# Shaping a nanobody against a ParE-like toxin domain

The target is a ParE-like toxin domain-containing protein from Acidobacteriota: MNRLRSFLTPGFRKLYGELPEHVQRQADEKYRLFRENPFHPPLEFQTKGKVWTVAIGRSYRAIARRIDDELHWVWTGSHEAYNSILKRFK

The starting binder is a 118-residue nanobody: QVQLQESGGGLVQAGGSLRLSCAASAASGTIDLLGWYRQAPGKERAAAAAAWKDGATWAADSVKGRFTISRDNAKNTVYLQMNSLKPEDTAVYYCAAKLDDPSGRVYWGQGTQVTVSS

Folding the sequences together gives this model.
Amino acid sequence: MNRLRSFLTPGFRKLYGELPEHVQRQADEKYRLFRENPFHPPLEFQTKGKVWTVAIGRSYRAIARRIDDELHWVWTGSHEAYNSILKRFK
Amino acid sequence: QVQLQESGGGLVQAGGSLRLSCAASAASGTIDLLGWYRQAPGKERAAAAAAWKDGATWAADSVKGRFTISRDNAKNTVYLQMNSLKPEDTAVYYCAAKLDDPSGRVYWGQGTQVTVSS
């Protein structure tokens, strides 16, 4: 059974709760599309080694660590914070 | 920008097997996700299976257990092994690719016909 699964870390849940409500809804929709079909055109994700990143609207990002067939979502926040944080998870 | 060349389609009796291949190339960038859609007569295209460059795979529930995707990164080629074929698997199978970039753009091959006779 080859299925990529997502898990939300406690740190991610805290940061997600701090996002504006409309950004939370955008993140929820992106996750639903990803589970349905990873090719969906509105999905804007990149993989950089064991780190997966996705855009949430214009101004926000989320980061997951890839471990085997699992994605562990570890961070979300503003695009401005994203560049410095990404180094930590590579 | 991305070129996709499918092969391996054809006519097969129910219960049989086929193996599709898709050789991919990109002028720049890295192909992150490579896989297959299919479009049956009168239906919309639906994703069937996909493989990421890092070895993760995904498959639609309708083909799990019967179709196996594999990927050879050195050749930039993805293979779809289709076993226990049924007439409802009759479709045009399209190779699809996404680059490792933020655009989310999907590139498509021309498609290869798979016909499963009863």

The target site includes a loop from Asn37 to Glu44, strand residues such as Phe45, Gln46, Thr47, Trp52 and Arg66, and the N-terminus. All structures and binding effects here are computed, not measured. Numbering runs sequentially along each chain and follows no antibody scheme.

Each round swaps residues in the binding loops (CDRs) of the best design so far, and only improvements carry forward. The starting nanobody has no reliable pose, so its contacts are unknown.

## Round 1: Gly35→Glu

Binder Gly35, in CDR1, gains an acidic side chain. The swap appears detrimental to predicted binding. With neither version reliably placed, contacts cannot explain why.

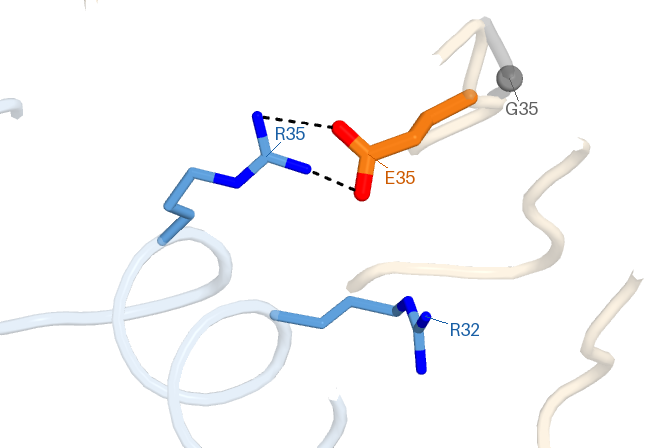
Gly35→Glu near target Arg32 and Arg35, with the old binder laid onto the new pose (old residue gray, new orange, target blue). Dashes in these pictures mark polar contacts in a single prediction; the text goes by what most predictions agree on, which may be fewer bonds.

## Round 2: Thr57→Ser

Binder Thr57, in CDR2, loses a methyl group and keeps its hydroxyl. In predicted binding, the variant roughly matches the start. Its pose remains uncertain.

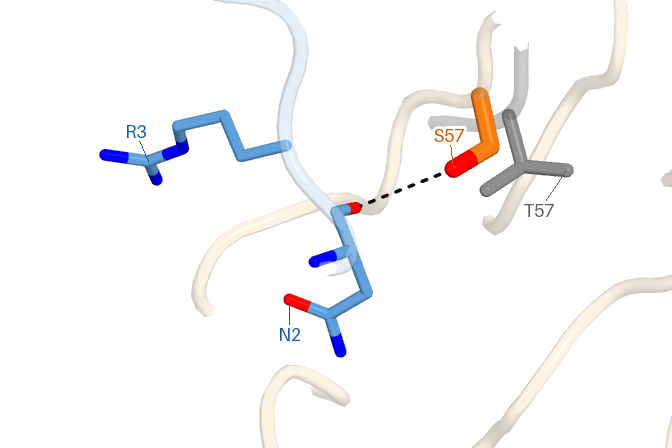
Thr57→Ser beside target Asn2 and Arg3.

## Round 3: Asp54→Glu and Val106→Tyr

Binder Asp54 in CDR2 lengthens, and Val106 in CDR3 becomes aromatic. The variant shows a loss in computed affinity. No dependable pose emerges, and neither swap can be singled out.

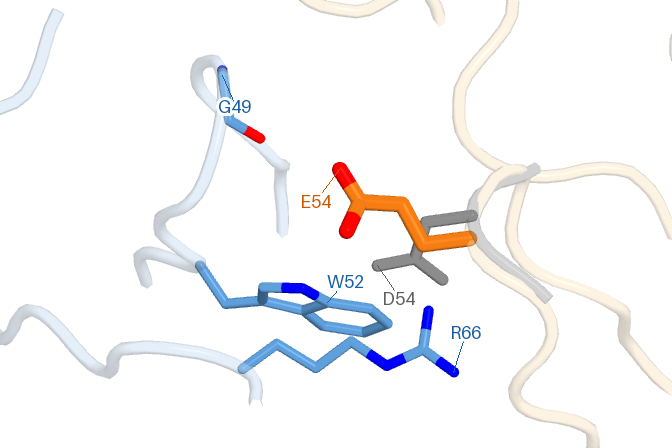
Asp54→Glu with target Gly49, Trp52 and Arg66.

## Round 4: Trp58→Phe and Ser103→Thr

Binder Trp58 in CDR2 becomes a smaller aromatic, while Ser103 in CDR3 gains a methyl group. Grafting both onto the start loosens its predicted grip. The pose is still unresolved.

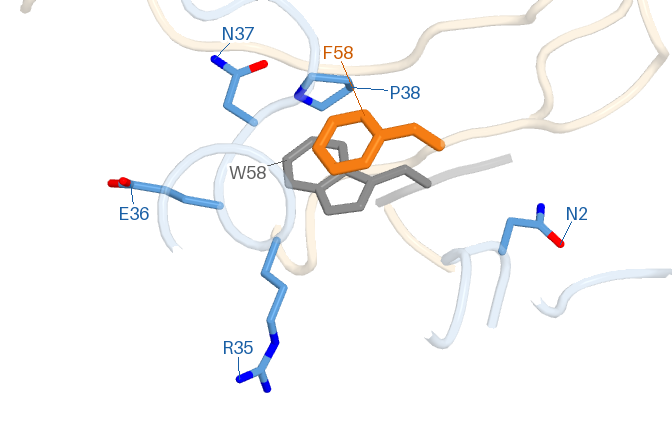
Trp58→Phe near target Asn2 and Arg35 through Pro38.

## Round 5: Leu33→Phe

Binder Leu33, in CDR1, trades a branched side chain for a flat ring. With this swap in the sequence, affinity is expected to be lower. There are no trustworthy contacts to interpret.

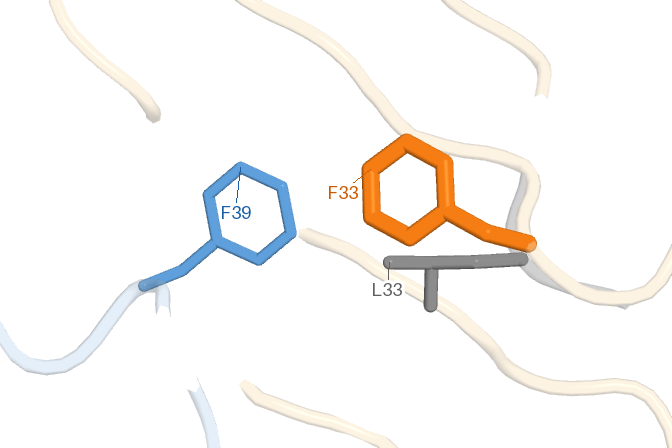
Leu33→Phe by target Phe39, with the old binder laid onto the new pose.

## Round 6: Leu33→Tyr and Ala56→Pro

Binder Leu33 takes a phenol ring, and Ala56 in CDR2 becomes backbone-restricting proline. According to the model, the pair decreases binding. Both aromatics at position 33 accompany losses, though proline could contribute here.

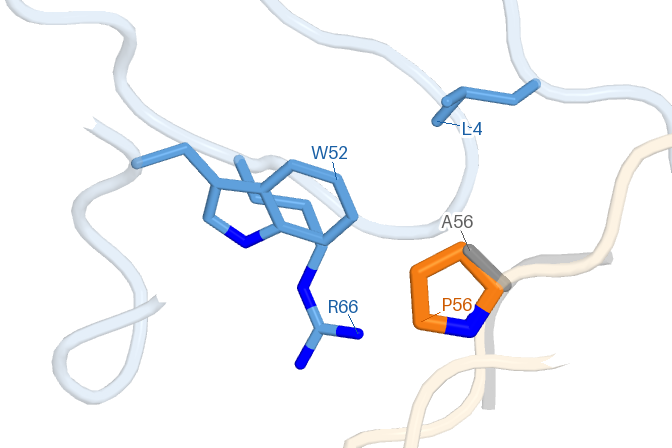
Ala56→Pro with target Leu4, Trp52 and Arg66.

## Round 7: Thr57→Arg

Binder Thr57 becomes long and positively charged. This appears inconsequential for predicted binding, and the nanobody still lacks a settled placement.

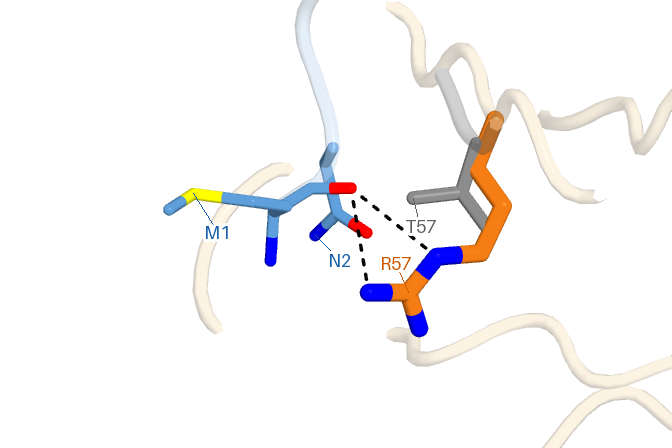
Thr57→Arg near target Met1 and Asn2.

## Round 8: Thr57→Ile and Pro102→Arg

Binder Thr57 turns hydrophobic, and rigid Pro102 in CDR3 turns flexible and charged. The pair outperforms the start in predicted binding and becomes the best design so far.

A credible pose now appears. Binder Ile57 grazes target Asn2, Arg3 and Leu4. Binder Arg102 rests against target Glu44 and Gln46, despite the like charge of target Arg61 nearby. Arginine's reach plausibly helps, but neither swap is tested alone.

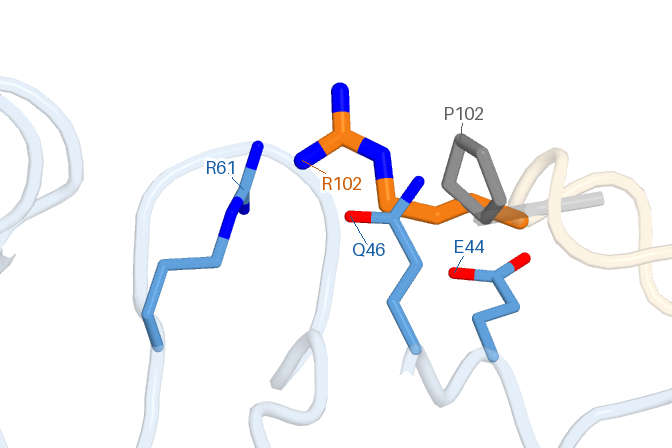
Pro102→Arg with target Glu44, Gln46 and Arg61.

## Round 9: Ala56→Glu

Binder Ala56 nestles against target Leu4, Trp52 and Arg66. The glutamate variant shows a large loss in computed affinity, and the pose becomes unreliable. This partly hydrophobic spot probably has little room for a long, charged side chain.

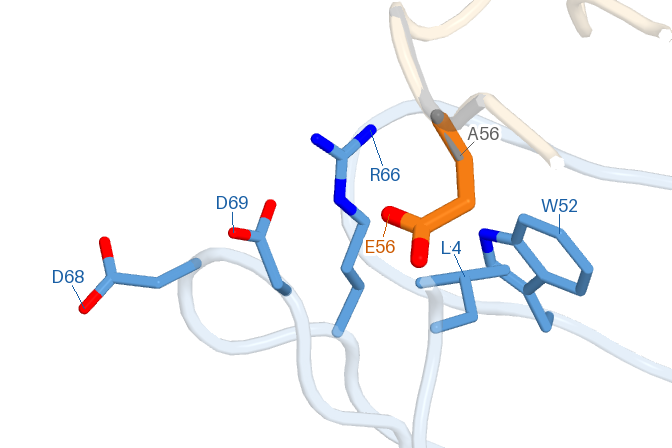
Ala56→Glu laid onto the earlier pose, near target Leu4, Trp52, Arg66 and Asp68.

## Round 10: Leu33→Tyr and Lys98→Ile

Binder Leu33 touches target Pro38, Phe39 and Phe45. Binder Lys98, in CDR3, lies against target Phe39 and hydrogen-bonds to the target backbone at Phe39, His40 and Leu43.

Grafting both swaps onto the best design so far greatly loosens its predicted grip. No reliable pose survives. Isoleucine cannot supply lysine's hydrogen bonds, and tyrosine may crowd the target loop; either could be responsible.

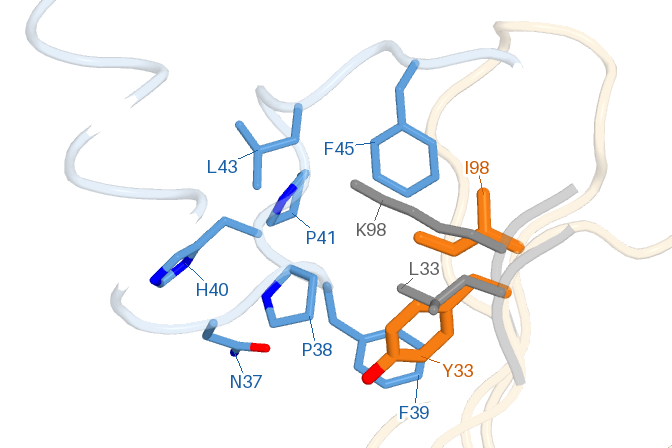
Lys98→Ile and Leu33→Tyr laid onto the earlier pose, near target Pro38, Phe39, His40 and Phe45.

## Round 11: Lys98→Thr

Binder Lys98, with its bonds to the target loop, now changes alone. With threonine in place, affinity is expected to be far lower, and the pose is uncertain. Threonine is probably too short to reach the backbone carbonyls that lysine's amino group engages.

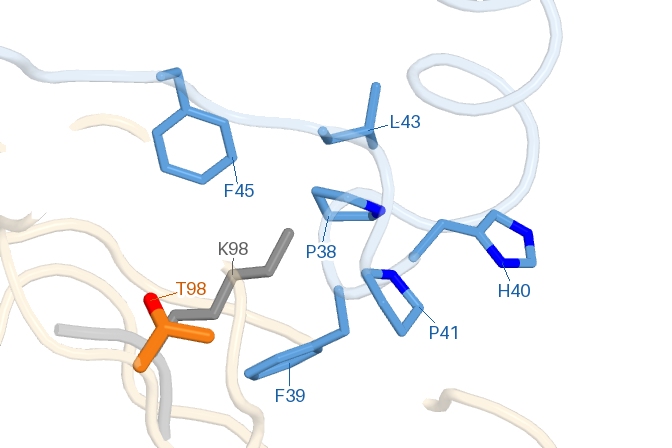
Lys98→Thr laid onto the earlier pose, near target Phe39, His40 and Leu43.

## Round 12: Asp54→Glu and Gly55→Ile

Binder Asp54 touches and hydrogen-bonds to target Trp52, and holds target Arg66 through a salt bridge and a backbone hydrogen bond. Binder Gly55 just brushes that arginine.

In the model, these swaps sharply decrease binding and leave no dependable pose. The charge is preserved, so added bulk or lost backbone freedom is the likelier cause.

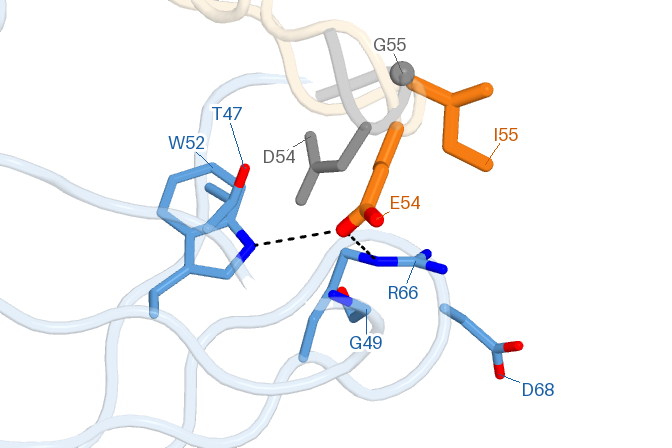
Asp54→Glu and Gly55→Ile near target Thr47, Trp52 and Arg66.

## Round 13: Leu34→Thr and Ala96→Leu

Binder Leu34 in CDR1 skims target Phe39, while binder Ala96 in CDR3 sits against it. The swaps appear highly detrimental to predicted binding, and the placement becomes doubtful. Leucine at 96 may crowd the target ring, or threonine at 34 may unsettle the binder's own packing.

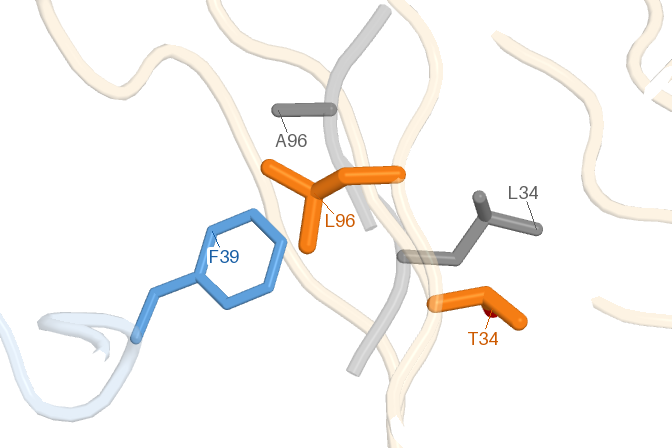
Ala96→Leu and Leu34→Thr around target Phe39.

## Round 14: Asp32→Ser

Binder Asp32, in CDR1, touches and hydrogen-bonds to target Thr47. The serine variant about matches the best design so far in predicted binding and is not kept.

Ser32 makes no steady target contact, and binder Ala56 loses its packing against target Arg66. The aspartate's hydrogen bond therefore seems dispensable.

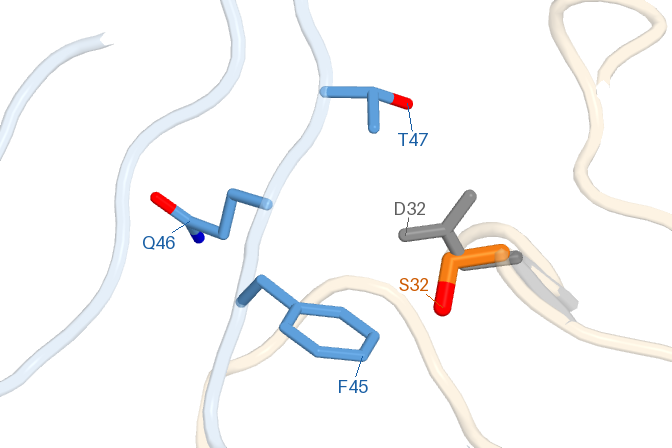
Asp32→Ser beside target Phe45, Gln46 and Thr47.

## Round 15: Asp54→Thr and Val106→Trp

Binder Asp54 engages target Trp52 and Arg66, and binder Val106 leans on target Phe39. The double variant shows a large loss in computed affinity, with no reliable pose. Branched threonine may fit poorly at 54, or tryptophan may be too bulky at 106.

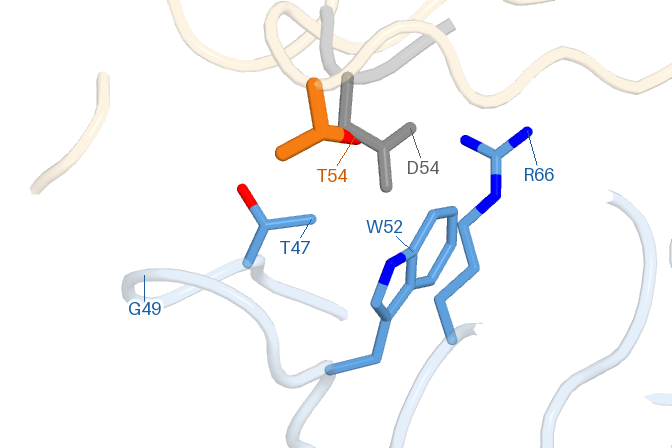
Asp54→Thr with target Thr47, Gly49, Trp52 and Arg66.

## Round 16: Asp100→Asn

Binder Asp100, in CDR3, hydrogen-bonds through its backbone to target Gln46. Grafting in asparagine improves the predicted grip, and the swap carries forward.

Asn100 keeps that bond, packs against target Gln46 and adds a hydrogen bond to the backbone of target Thr47. Binder Arg102 also gains contact with target Ala55. The likely advantage is that an amide can donate a hydrogen bond, which a carboxylate cannot.

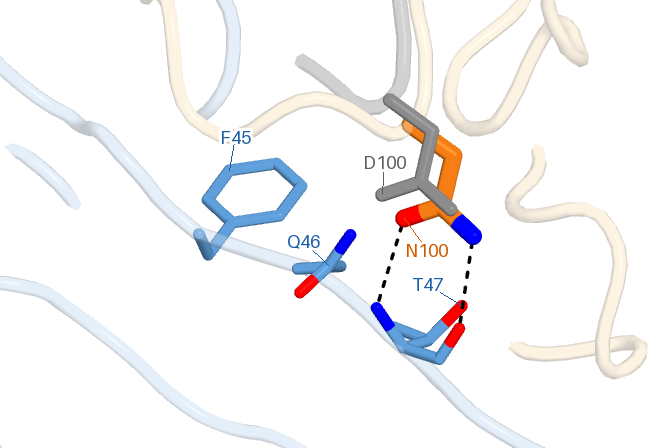
Asp100→Asn beside target Phe45, Gln46 and Thr47.

## Round 17: Asp32→Val and Ala56→Gly

Binder Asp32 bonds to target Thr47, and binder Ala56 contacts target Leu4, Trp52 and Arg66. With both swaps in the sequence, affinity is expected to be higher, and both are kept.

Val32 rests on target Thr47 without a hydrogen bond, while Gly56 only grazes the target. Binder Gly55 gains a backbone hydrogen bond to target Arg66. Binder Ile57 now pairs backbone to backbone with target Asn2 and packs against target Arg3. Meanwhile, binder Asp54 loses its salt bridge and its contacts with target Trp52. Glycine may let CDR2 settle along the target's N-terminus, though the two swaps' effects cannot be separated.

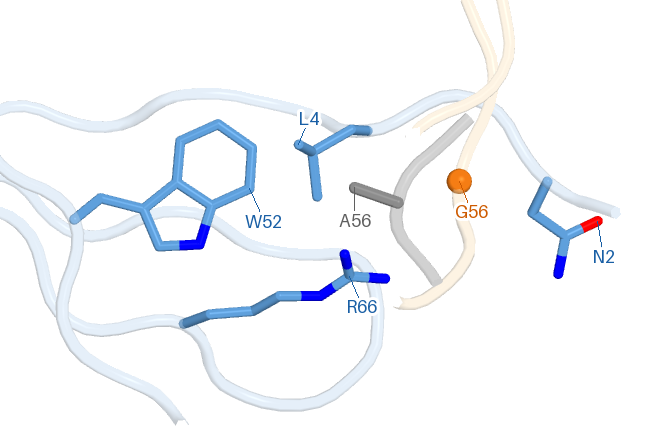
Ala56→Gly with target Asn2, Leu4, Trp52 and Arg66.

## Round 18: Gly104→Val

Binder Gly104, in CDR3, lightly touches target Pro41, Leu43 and Glu44. According to the model, valine decreases binding, so it is dropped.

Val104 packs against target Pro41, Pro42 and Glu44, but binder Lys98 loses its hydrogen bonds to the target backbone at Pro38, Phe39 and His40. The new packing apparently fails to repay that loss.

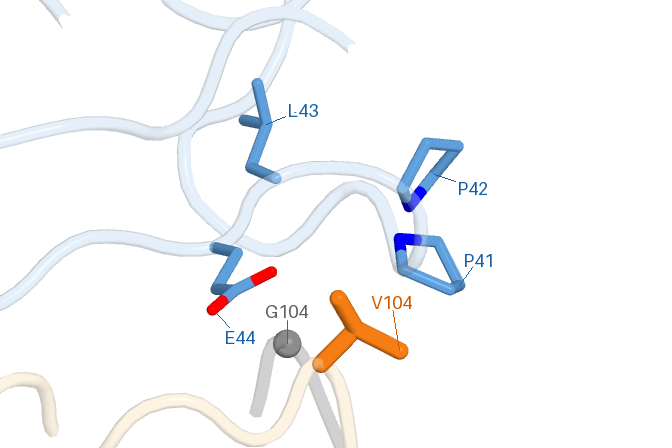
Gly104→Val beside target Pro41 through Glu44.

## What this target wants

The best design overall comes from round 17 and carries Asp32→Val, Ala56→Gly, Thr57→Ile, Asp100→Asn and Pro102→Arg. It is predicted to bind far better than the start, with a confidently modelled interface.

Its sequence is: QVQLQESGGGLVQAGGSLRLSCAASAASGTIVLLGWYRQAPGKERAAAAAAWKDGGIWAADSVKGRFTISRDNAKNTVYLQMNSLKPEDTAVYYCAAKLNDRSGRVYWGQGTQVTVSS

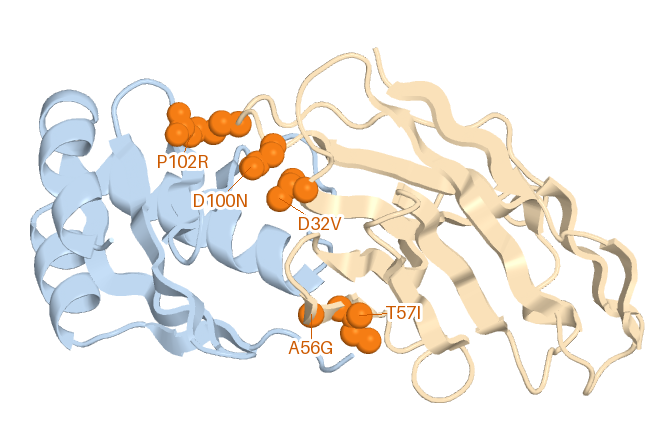
The final complex, with the target pale blue, the binder pale orange and side chains that differ from the start as orange spheres.

The predictions favor surrounding target Phe39 with binder Leu33, Tyr37, Ala50, Ala96 and Val106, while Lys98 extends a long, positively charged donor to the target loop's backbone. Along target Phe45 to Thr47, they favor a neutral amide at binder position 100. Arginine at 102 and valine at 32 also fit there, though each arrives with a partner swap.

In CDR2, the favored design packs binder Trp52 against target Leu4, Phe34, Pro38, Phe45 and Trp52, and binder Trp58 against target Glu36 to Pro38. Backbone hydrogen bonds join binder Asp54 and Gly55 to target Arg66, and binder Ile57 to the target's N-terminus, with a very small residue at binder position 56.

In the binder, the predictions disfavor shortening Lys98, glutamate at 35 or 56, aromatics at 33 and valine at 104. Replacing Asp54 or enlarging positions 55, 96 or 106 also looks risky, although that evidence comes only from paired swaps.